# Reshaping a nanobody against the pilus assembly protein PilZ

How does a binder cover a surface where greasy and charged groups lie side by side? This site on PilZ, a pilus assembly protein from Mesoaciditogaceae, sets tyrosine, valine and methionine among arginines. Burying nonpolar surface generally pays, but taking water away from a charge is costly unless a partner replaces it. All structures and binding effects here come from computation, not measurement.

Target sequence, possibly a single domain: MAYFFEEVDINHIKPGLPLKIEVSSTNEFSGGEFKSTVDDIQGDLLKAGMPSLKGRFVPIPIGMMARISAVDQSSVYVFYASVLSNGEENGMTVTTFKLRSTIRRVQRRRFLRFEFIMNGTLKVAGTDQVYDFMTKDISAGGLRILMKANVDPGQIVLVTLDIDENLKLHDQQSQIVRKNDVESSELSEYGLTFLNMTSSFEDRMTRFVFKLELKSRGGKDD

Starting nanobody: QVQLQESGGGLVQAGGSLRLSCAASGTIDSIDKMGWYRQAPGKEREFVATITRFGFIDYADSVKGRFTISRDNAKNTVYLQMNSLKPEDTAVYYCAVTDDVIDITIYWGQGTQVTVSS

Backbone model:
Amino acid sequence: MAYFFEEVDINHIKPGLPLKIEVSSTNEFSGGEFKSTVDDIQGDLLKAGMPSLKGRFVPIPIGMMARISAVDQSSVYVFYASVLSNGEENGMTVTTFKLRSTIRRVQRRRFLRFEFIMNGTLKVAGTDQVYDFMTKDISAGGLRILMKANVDPGQIVLVTLDIDENLKLHDQQSQIVRKNDVESSELSEYGLTFLNMTSSFEDRMTRFVFKLELKSRGGKDD
Amino acid sequence: QVQLQESGGGLVQAGGSLRLSCAASGTIDSIDKMGWYRQAPGKEREFVATITRFGFIDYADSVKGRFTISRDNAKNTVYLQMNSLKPEDTAVYYCAVTDDVIDITIYWGQGTQVTVSS
Repeated sequence: MAYFFEEVDINHIKPGLPLKIEVSSTNEFSGGEFKSTVDDIQGDLLKAGMPSLKGRFVPIPIGMMARISAVDQSSVYVFYASVLSNGEENGMTVTTFKLRSTIRRVQRRRFLRFEFIMNGTLKVAGTDQVYDFMTKDISAGGLRILMKANVDPGQIVLVTLDIDENLKLHDQQSQIVRKNDVESSELSEYGLTFLNMTSSFEDRMTRFVFKLELKSRGGKDD
Repeated sequence: QVQLQESGGGLVQAGGSLRLSCAASGTIDSIDKMGWYRQAPGKEREFVATITRFGFIDYADSVKGRFTISRDNAKNTVYLQMNSLKPEDTAVYYCAVTDDVIDITIYWGQGTQVTVSS
């Protein structure tokens, strides 16, 4: 299976990066998605400003596990860490997290989606089943498509699609990761992600998505 | 290389309970999640539940309150406690290892049959 993300050490998480901190609800604590910023890294400890929700600081209970995303200009870093302490340092409220997982780095543009309307074909791997689809959007790592098909999440498919003059897919191995029925339609919406991406393919996809991003910003979209 | 082996399926009457187990051989990345999908005859495979090594859990709406997923990290094993079973729960249940970031299923088990009689 081709590699489309990588493991990195905690030193890739630089001070100043914005954080999203997801904590599950318990009987004693209402979870949610909190915001913070990296203050410092010391070994496997992440010091952050005390997490906030809707502008209010919230001391997450010691021992609770958090799923943390850190974002820089090019990447999203995802990892799990537990709350070690909440306190005040030099007049500032600080939460210290202890790293509990590997850190997964994914190129930021693999998550960002841009409107992209194109016709293509999809073959279910190991079968003669072929379907026509139309794209709805694209990211550096995948597509959202509409098609009349009976394909399941988890299945491997081969995608043929001319994305750009210099970026043409022929039997690109991909995996179906979501399926949603479209109300009042025989079509279903599918999310898929590309597999076995070479460095050259990843670079071309990233450049294409960057071009779409610039086009969106020039139209005064955020 | 990871291999997933399901067990605990069988025949049970409506309202009954079953407990599925899935043992993984080999090394699973600490950030990846394990879980269950199911496929009834003539229907699409659907998500049932997932759990990370760190206790983050997600359920399909159709099973919330009736099914409980749990994980024994030392045994690299995930469990699905299925209570208040309905005939609609009849399916082959597949264990899976899924990337937590982009939701790609990396490994599938062979499946175990669950049949709920009315």

Numbering is sequential along each chain, not by an antibody scheme. Initially, the binder's CDR1 lies against target V78, Y80, S101, T102 and R104. CDR2 places two phenylalanines beside target M65 and Y80, and CDR3 pairs aspartates with target R67 and R104. Each trial swaps binder residues in the incumbent, the best design so far.

## Trial 1: I104→L/T105→S

What follows from two conservative swaps in CDR3?

Result: Predicted affinity decreases sharply. Neither original residue has a steady target contact, yet the variant cannot be placed reliably on PilZ. The contacts do not explain the loss.

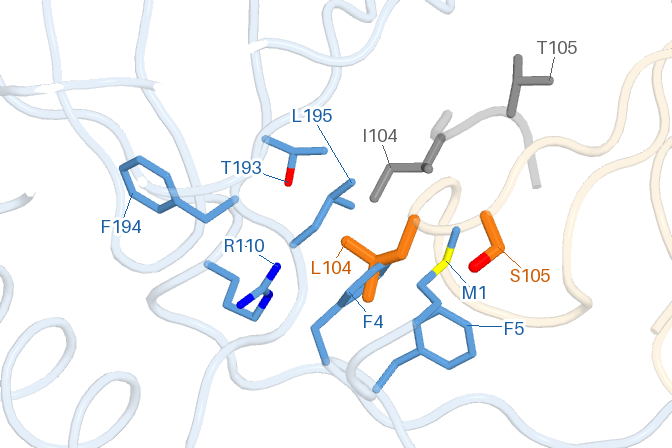
I104→L/T105→S, overlaid on the earlier pose near target F4, T193 and L195, with old side chains gray, new ones orange and target residues blue. Throughout, dashed lines are the polar contacts of just the one model drawn; the discussion ignores those that don't recur across predictions.

## Trial 2: S30→N/D100→E/D103→F/I106→P

How do an amide, a longer acid, a ring and a proline fare together?

Result: The variant is predicted to bind far worse. In the incumbent, S30 hydrogen-bonds to target T102, while D100 forms a salt bridge with target R67 and a hydrogen bond with Y80. Binder D103 and I106 have no steady partners. No dependable complex emerges, perhaps because the polar groups are displaced or proline bends the loop.

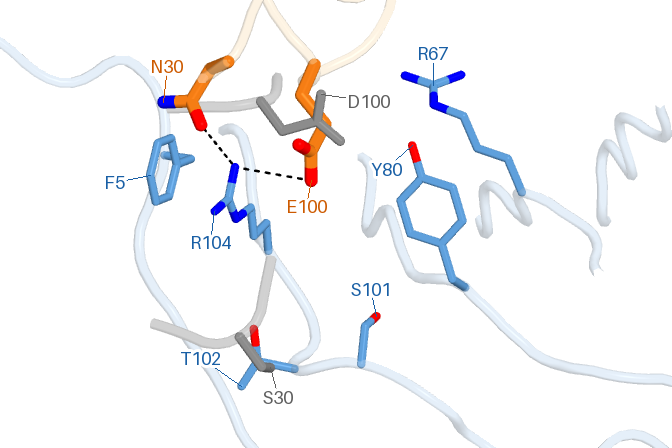
D100→E and S30→N beside target R67, Y80 and T102.

## Trial 3: S30→D/I31→M

What if CDR1 takes an acid and an unbranched hydrophobic chain?

Result: These swaps are expected to help, and both enter the incumbent. Binder D30 keeps serine's hydrogen bonds to target T102, and M31 rests against target V78, Y80 and R104, as isoleucine did. Packing against target S101 and binder D29's hydrogen bond to T102 drop away. Carboxylate may accept hydrogen bonds more strongly, or flexible methionine may fit more closely, but neither swap is isolated.

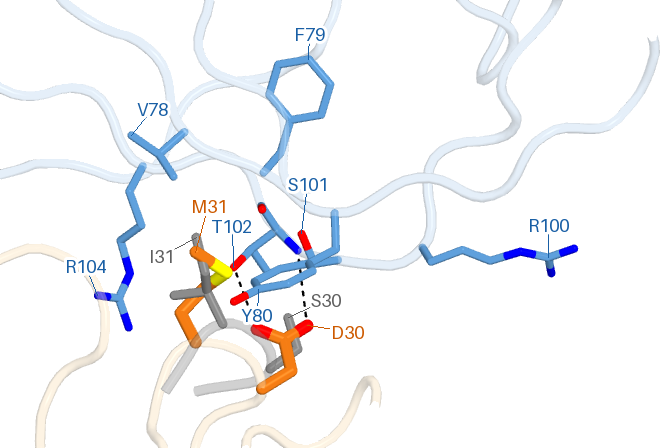
I31→M and S30→D among target V78, Y80, T102 and R104.

## Trial 4: F56→V/D100→P

What happens with valine in CDR2 and proline in CDR3?

Result: The pair is expected to hurt badly. Binder F56 spans target E22, V23, M65, A66, R67 and Y80, probably beyond valine's reach. Proline lacks both the charge that D100 offers target R67 and a backbone NH. Either change could explain why the binding position becomes uncertain.

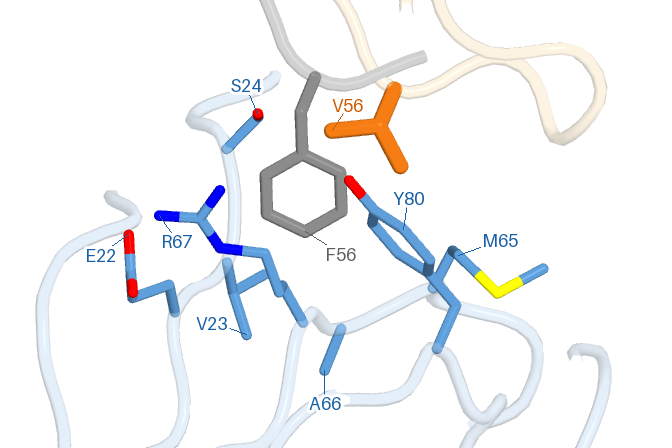
F56→V beside target E22, M65, R67 and Y80.

## Trial 5: M31→L/F54→L/D99→I/D100→E

How does the site respond to three branched chains and a glutamate?

Result: Predicted affinity decreases. Binder L31 loses target V78, and L54 retains only Y80 from a patch that included target M65, R100 and S101. Binder I99 trades the salt bridge to target R104 for contact with F5, while E100 still pairs with target R67. The binder shifts, and its D30 loses the hydrogen bonds to target T102. Thinner packing and lost bonds plausibly share the blame.

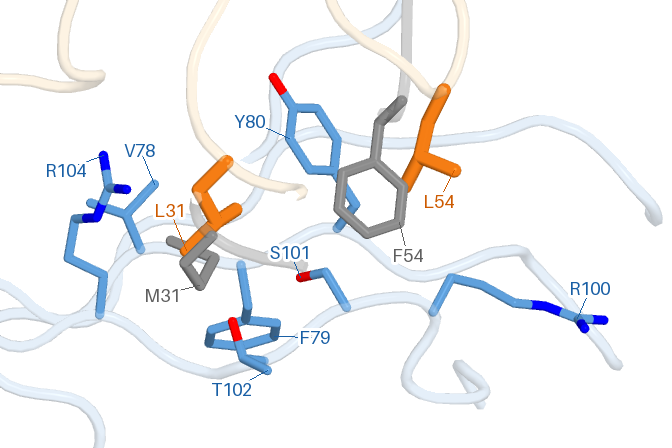
M31→L and F54→L near target V78, Y80, R100 and R104.

## Trial 6: D29→Q/D32→E/F56→Y/D99→A

Suppose two acids go, another lengthens and a ring gains a hydroxyl?

Result: Far worse binding is predicted, with no trustworthy arrangement of the complex. Binder D29 and D99 both pair with target R104, which D32 only grazes. Removing both salt bridges may be costly, or tyrosine's hydroxyl may fit poorly where binder F56 sits.

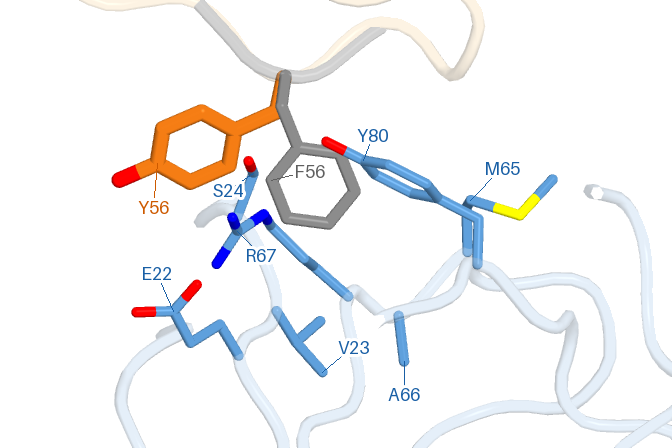
F56→Y, overlaid on the earlier pose beside target E22, M65, R67 and Y80.

## Trial 7: M31→A/F54→N

What comes of smaller side chains around target Y80?

Result: Predicted affinity falls steeply, and the variant finds no convincing pose. Binder M31 and F54 both lean on that tyrosine. Alanine is short and asparagine polar, so much of the nonpolar cover is probably lost.

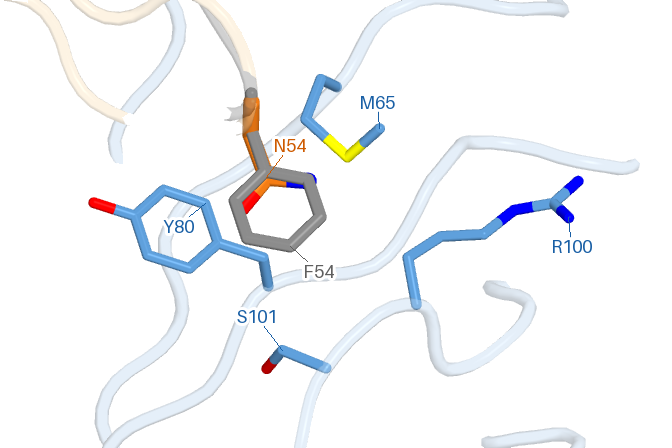
F54→N, overlaid on the earlier pose near target M65, Y80, R100 and S101.

## Trial 8: M31→Y/F54→I

And if position 31 gains a ring while 54 gives one up?

Result: This combination is expected to hurt greatly. With no reliable complex, the new contacts are unknown. Tyrosine may suit methionine's place by target V78 and R104 poorly, or isoleucine may not cover target M65 and Y80 as a flat ring does.

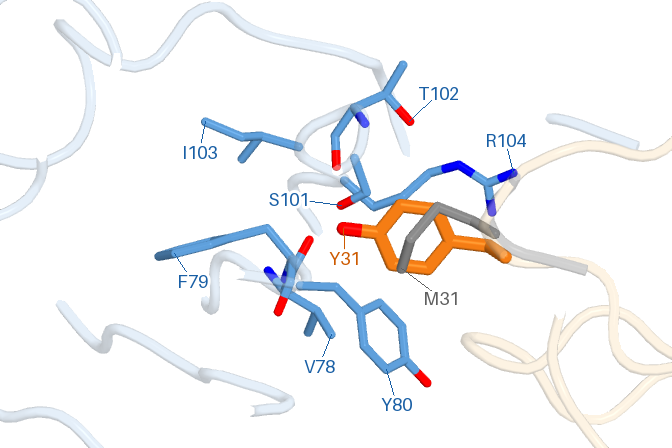
M31→Y, overlaid on the earlier pose near target V78, Y80 and R104.

## Trial 9: M31→V/D100→M

What about valine in CDR1 with methionine in CDR3?

Result: The design is predicted to bind much worse, and its placement is unresolved. Valine has less reach than binder M31, and methionine cannot reproduce D100's salt bridge to target R67. Both losses may contribute.

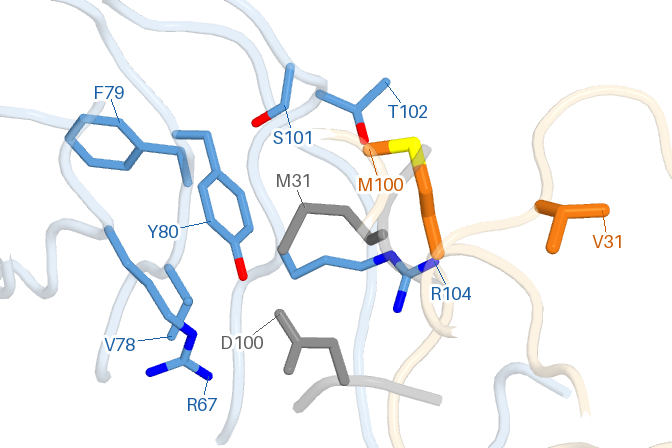
D100→M and M31→V, overlaid on the earlier pose beside target R67, V78 and Y80.

## Trial 10: D58→K/T105→V

What is the effect of reversing a charge and exchanging a hydroxyl for a methyl?

Result: Predicted affinity increases, and both swaps are carried forward. Binder V105 keeps the backbone hydrogen bond that T105 makes to target Q175 in the incumbent, and adds packing against target G154. Position 58 has no steady contact in either form. Elsewhere, binder M31 gains contact with target F79 and a backbone hydrogen bond to R104, while binder D99 exchanges its R104 salt bridge for contact with target F5. Added packing is a plausible cause, though the charge reversal may also matter.

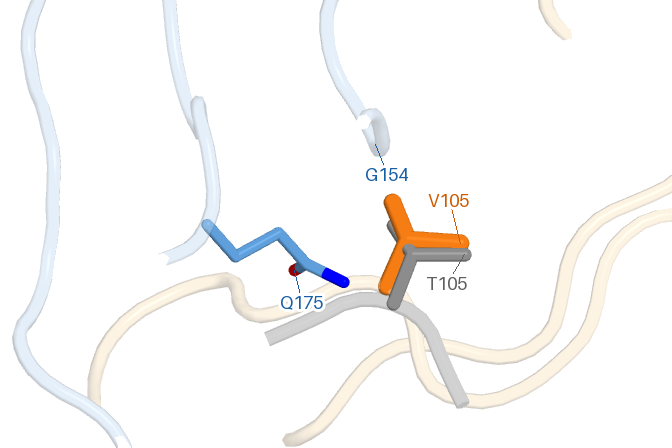
T105→V beside target G154 and Q175.

## Trial 11: I28→L/D29→S/D30→E/M31→F

What does rewriting four consecutive CDR1 residues do?

Result: Predicted affinity is about unchanged, so the incumbent stays. Binder E30 preserves the hydrogen bonds to target T102. F31 covers methionine's patch plus T102 but loses the backbone bond to target R104, and L28 makes no lasting contact. Salt bridges from binder positions 29 and 32 to R104 vanish as D99's returns. Gains and losses appear to balance.

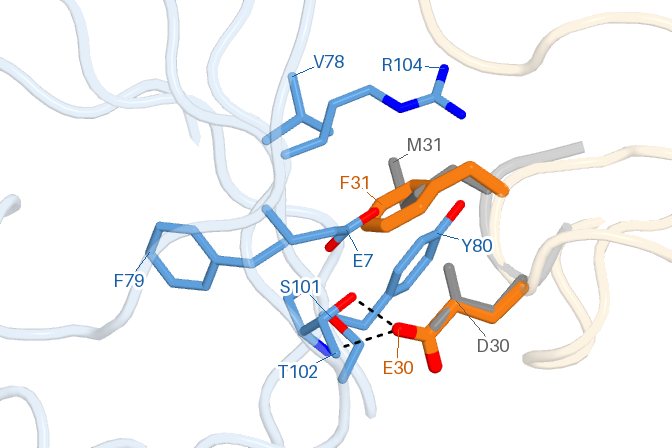
M31→F and D30→E near target Y80, T102 and R104, with the old binder overlaid on the new pose.

## Trial 12: M31→S/I104→Y

How do hydroxyl-bearing residues fare at two hydrophobic positions?

Result: A large decrease in affinity is predicted. Binder S31 hydrogen-bonds to target R104 but gives up V78, F79 and Y80. Binder I104, which in this incumbent nestles against target F4, T193 and L195, becomes a tyrosine that merely brushes the surface. Lost packing at both sites probably outweighs the polar contact.

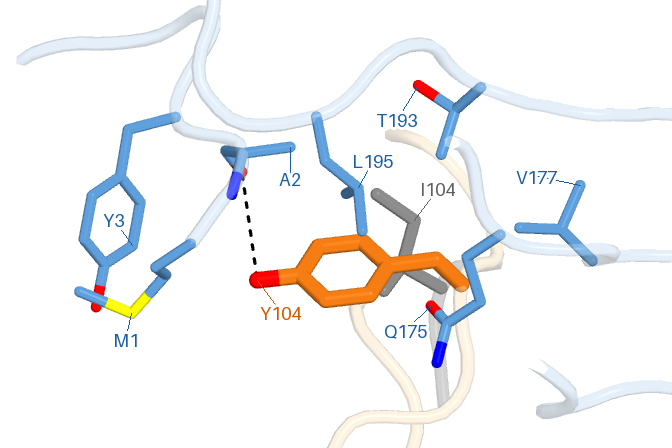
I104→Y near target M1, Q175, T193 and L195.

## Trial 13: I28→L/D29→S/D32→S/R53→Y

What if three charged residues turn neutral, alongside a leucine swap?

Result: The variant is predicted to bind better and becomes the incumbent. The serines give up the salt bridges to target R104, and binder D99 regains its own. Positions 28 and 53 have no steady contacts before or after, while binder M31 loses target F79 and its backbone bond to R104. These contacts do not explain the gain, although fewer acids crowding one arginine might lower the cost of shedding water.

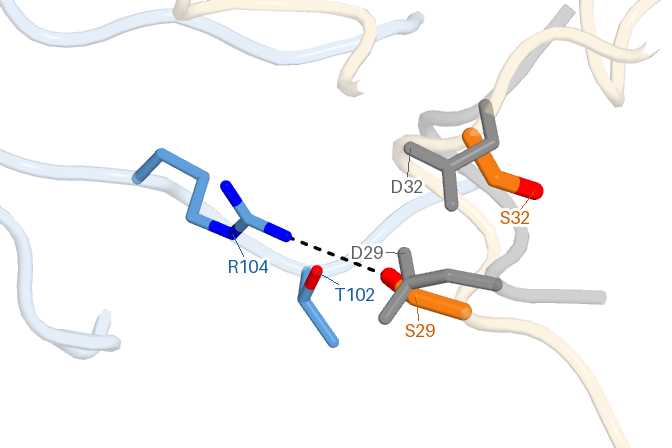
D29→S and D32→S near target T102 and R104.

## Trial 14: K58→D/D103→N

What follows from restoring one acid and neutralizing another?

Result: Binding is expected to stay about level, and neither swap is kept. Binder position 58 still lacks a steady partner, and N103 skims target V177 as aspartate did. Charge may matter little at these positions, or the effects may cancel.

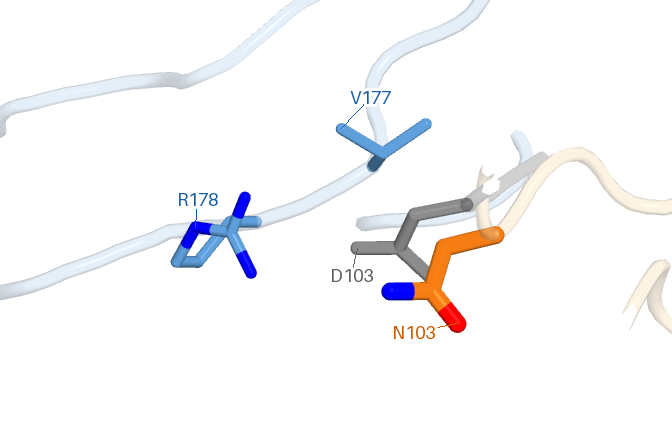
D103→N beside target V177 and R178.

## Trial 15: M31→N/D99→E/D100→S/D103→G

How does an amide at 31 combine with replacing three CDR3 aspartates?

Result: The set is expected to hurt severely. Binder N31 hydrogen-bonds to target T102 but leaves V78 and Y80. Binder S100 keeps the backbone bond to target R67 while losing the salt bridge and its contacts with Y80. E99 still pairs with target R104, and G103 remains marginal. Uncovering Y80 and unpairing R67 are the likeliest costs.

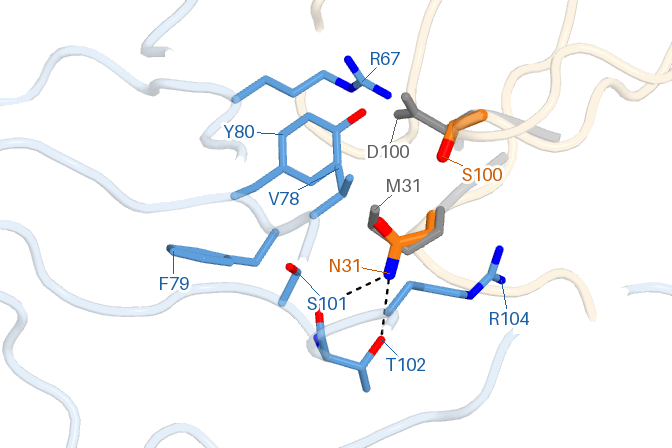
M31→N and D100→S among target R67, Y80, T102 and R104.

## Trial 16: T52→I/F54→L/F56→N/D99→I

What happens when two isoleucines arrive and both CDR2 phenylalanines are replaced?

Result: Predicted affinity drops a long way, and no credible pose is found. Binder T52 only grazes target Y80, whereas both rings lie against it and target M65. Their removal is a likely cause, though losing binder D99's salt bridge to target R104 may contribute.

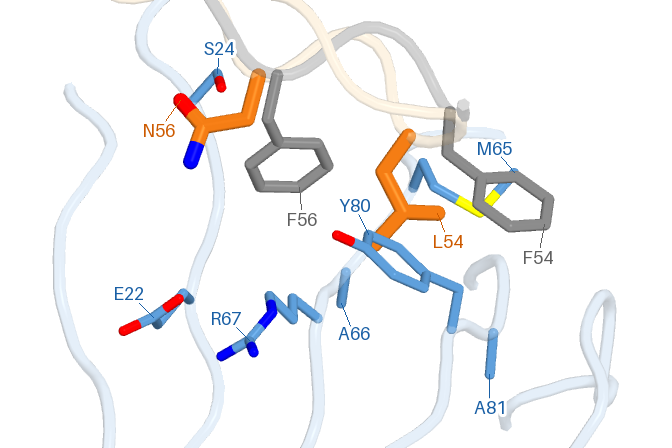
F56→N and F54→L, overlaid on the earlier pose near target M65, R67 and Y80.

## The resulting design

The overall best is the design from trial 13, predicted to bind far better than the start. It carries I28→L/D29→S/S30→D/I31→M/D32→S/R53→Y/D58→K/T105→V.

Final sequence: QVQLQESGGGLVQAGGSLRLSCAASGTLSDMSKMGWYRQAPGKEREFVATITYFGFIKYADSVKGRFTISRDNAKNTVYLQMNSLKPEDTAVYYCAVTDDVIDIVIYWGQGTQVTVSS

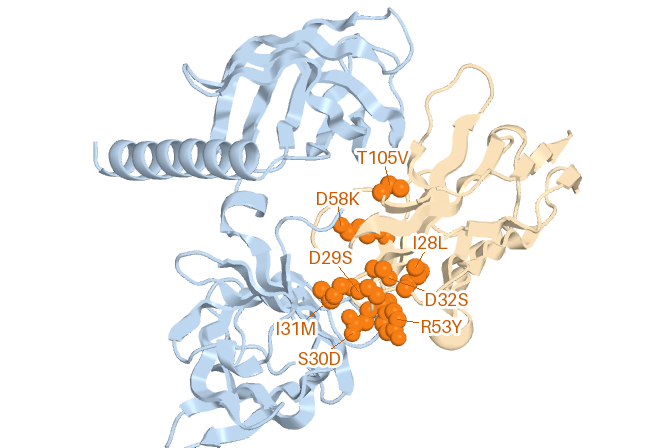
The whole final complex, with the target pale blue, the binder pale orange and side chains that differ from the start as orange spheres.

## What this target wants

The predictions favor broad nonpolar cover around target Y80, supplied by binder M31, F54 and F56. Position 31 suits a sizeable hydrophobic residue, with phenylalanine tolerated in one combination. Around this core, they favor an acid at binder 30 to hydrogen-bond with target T102, and aspartate at binder 100 to engage target R67 and Y80. Binder D99 pairs with target R104, but that bridge comes and goes, and additional CDR1 salt bridges to it appear dispensable.

Farther out, the favored CDR3 side chains are aliphatic: V101 against target V78 and R104, I104 against target M1 and T193, and V105, whose backbone bonds to target Q175. The binder's framework also contributes, with E44, R45 and W108 meeting target K179, D152 and G154, respectively.

The predictions argue against small or polar residues at binder 31, replacing F54, F56 or D100, and disturbing I104. Because every swap comes with others, these are patterns across combinations rather than isolated effects.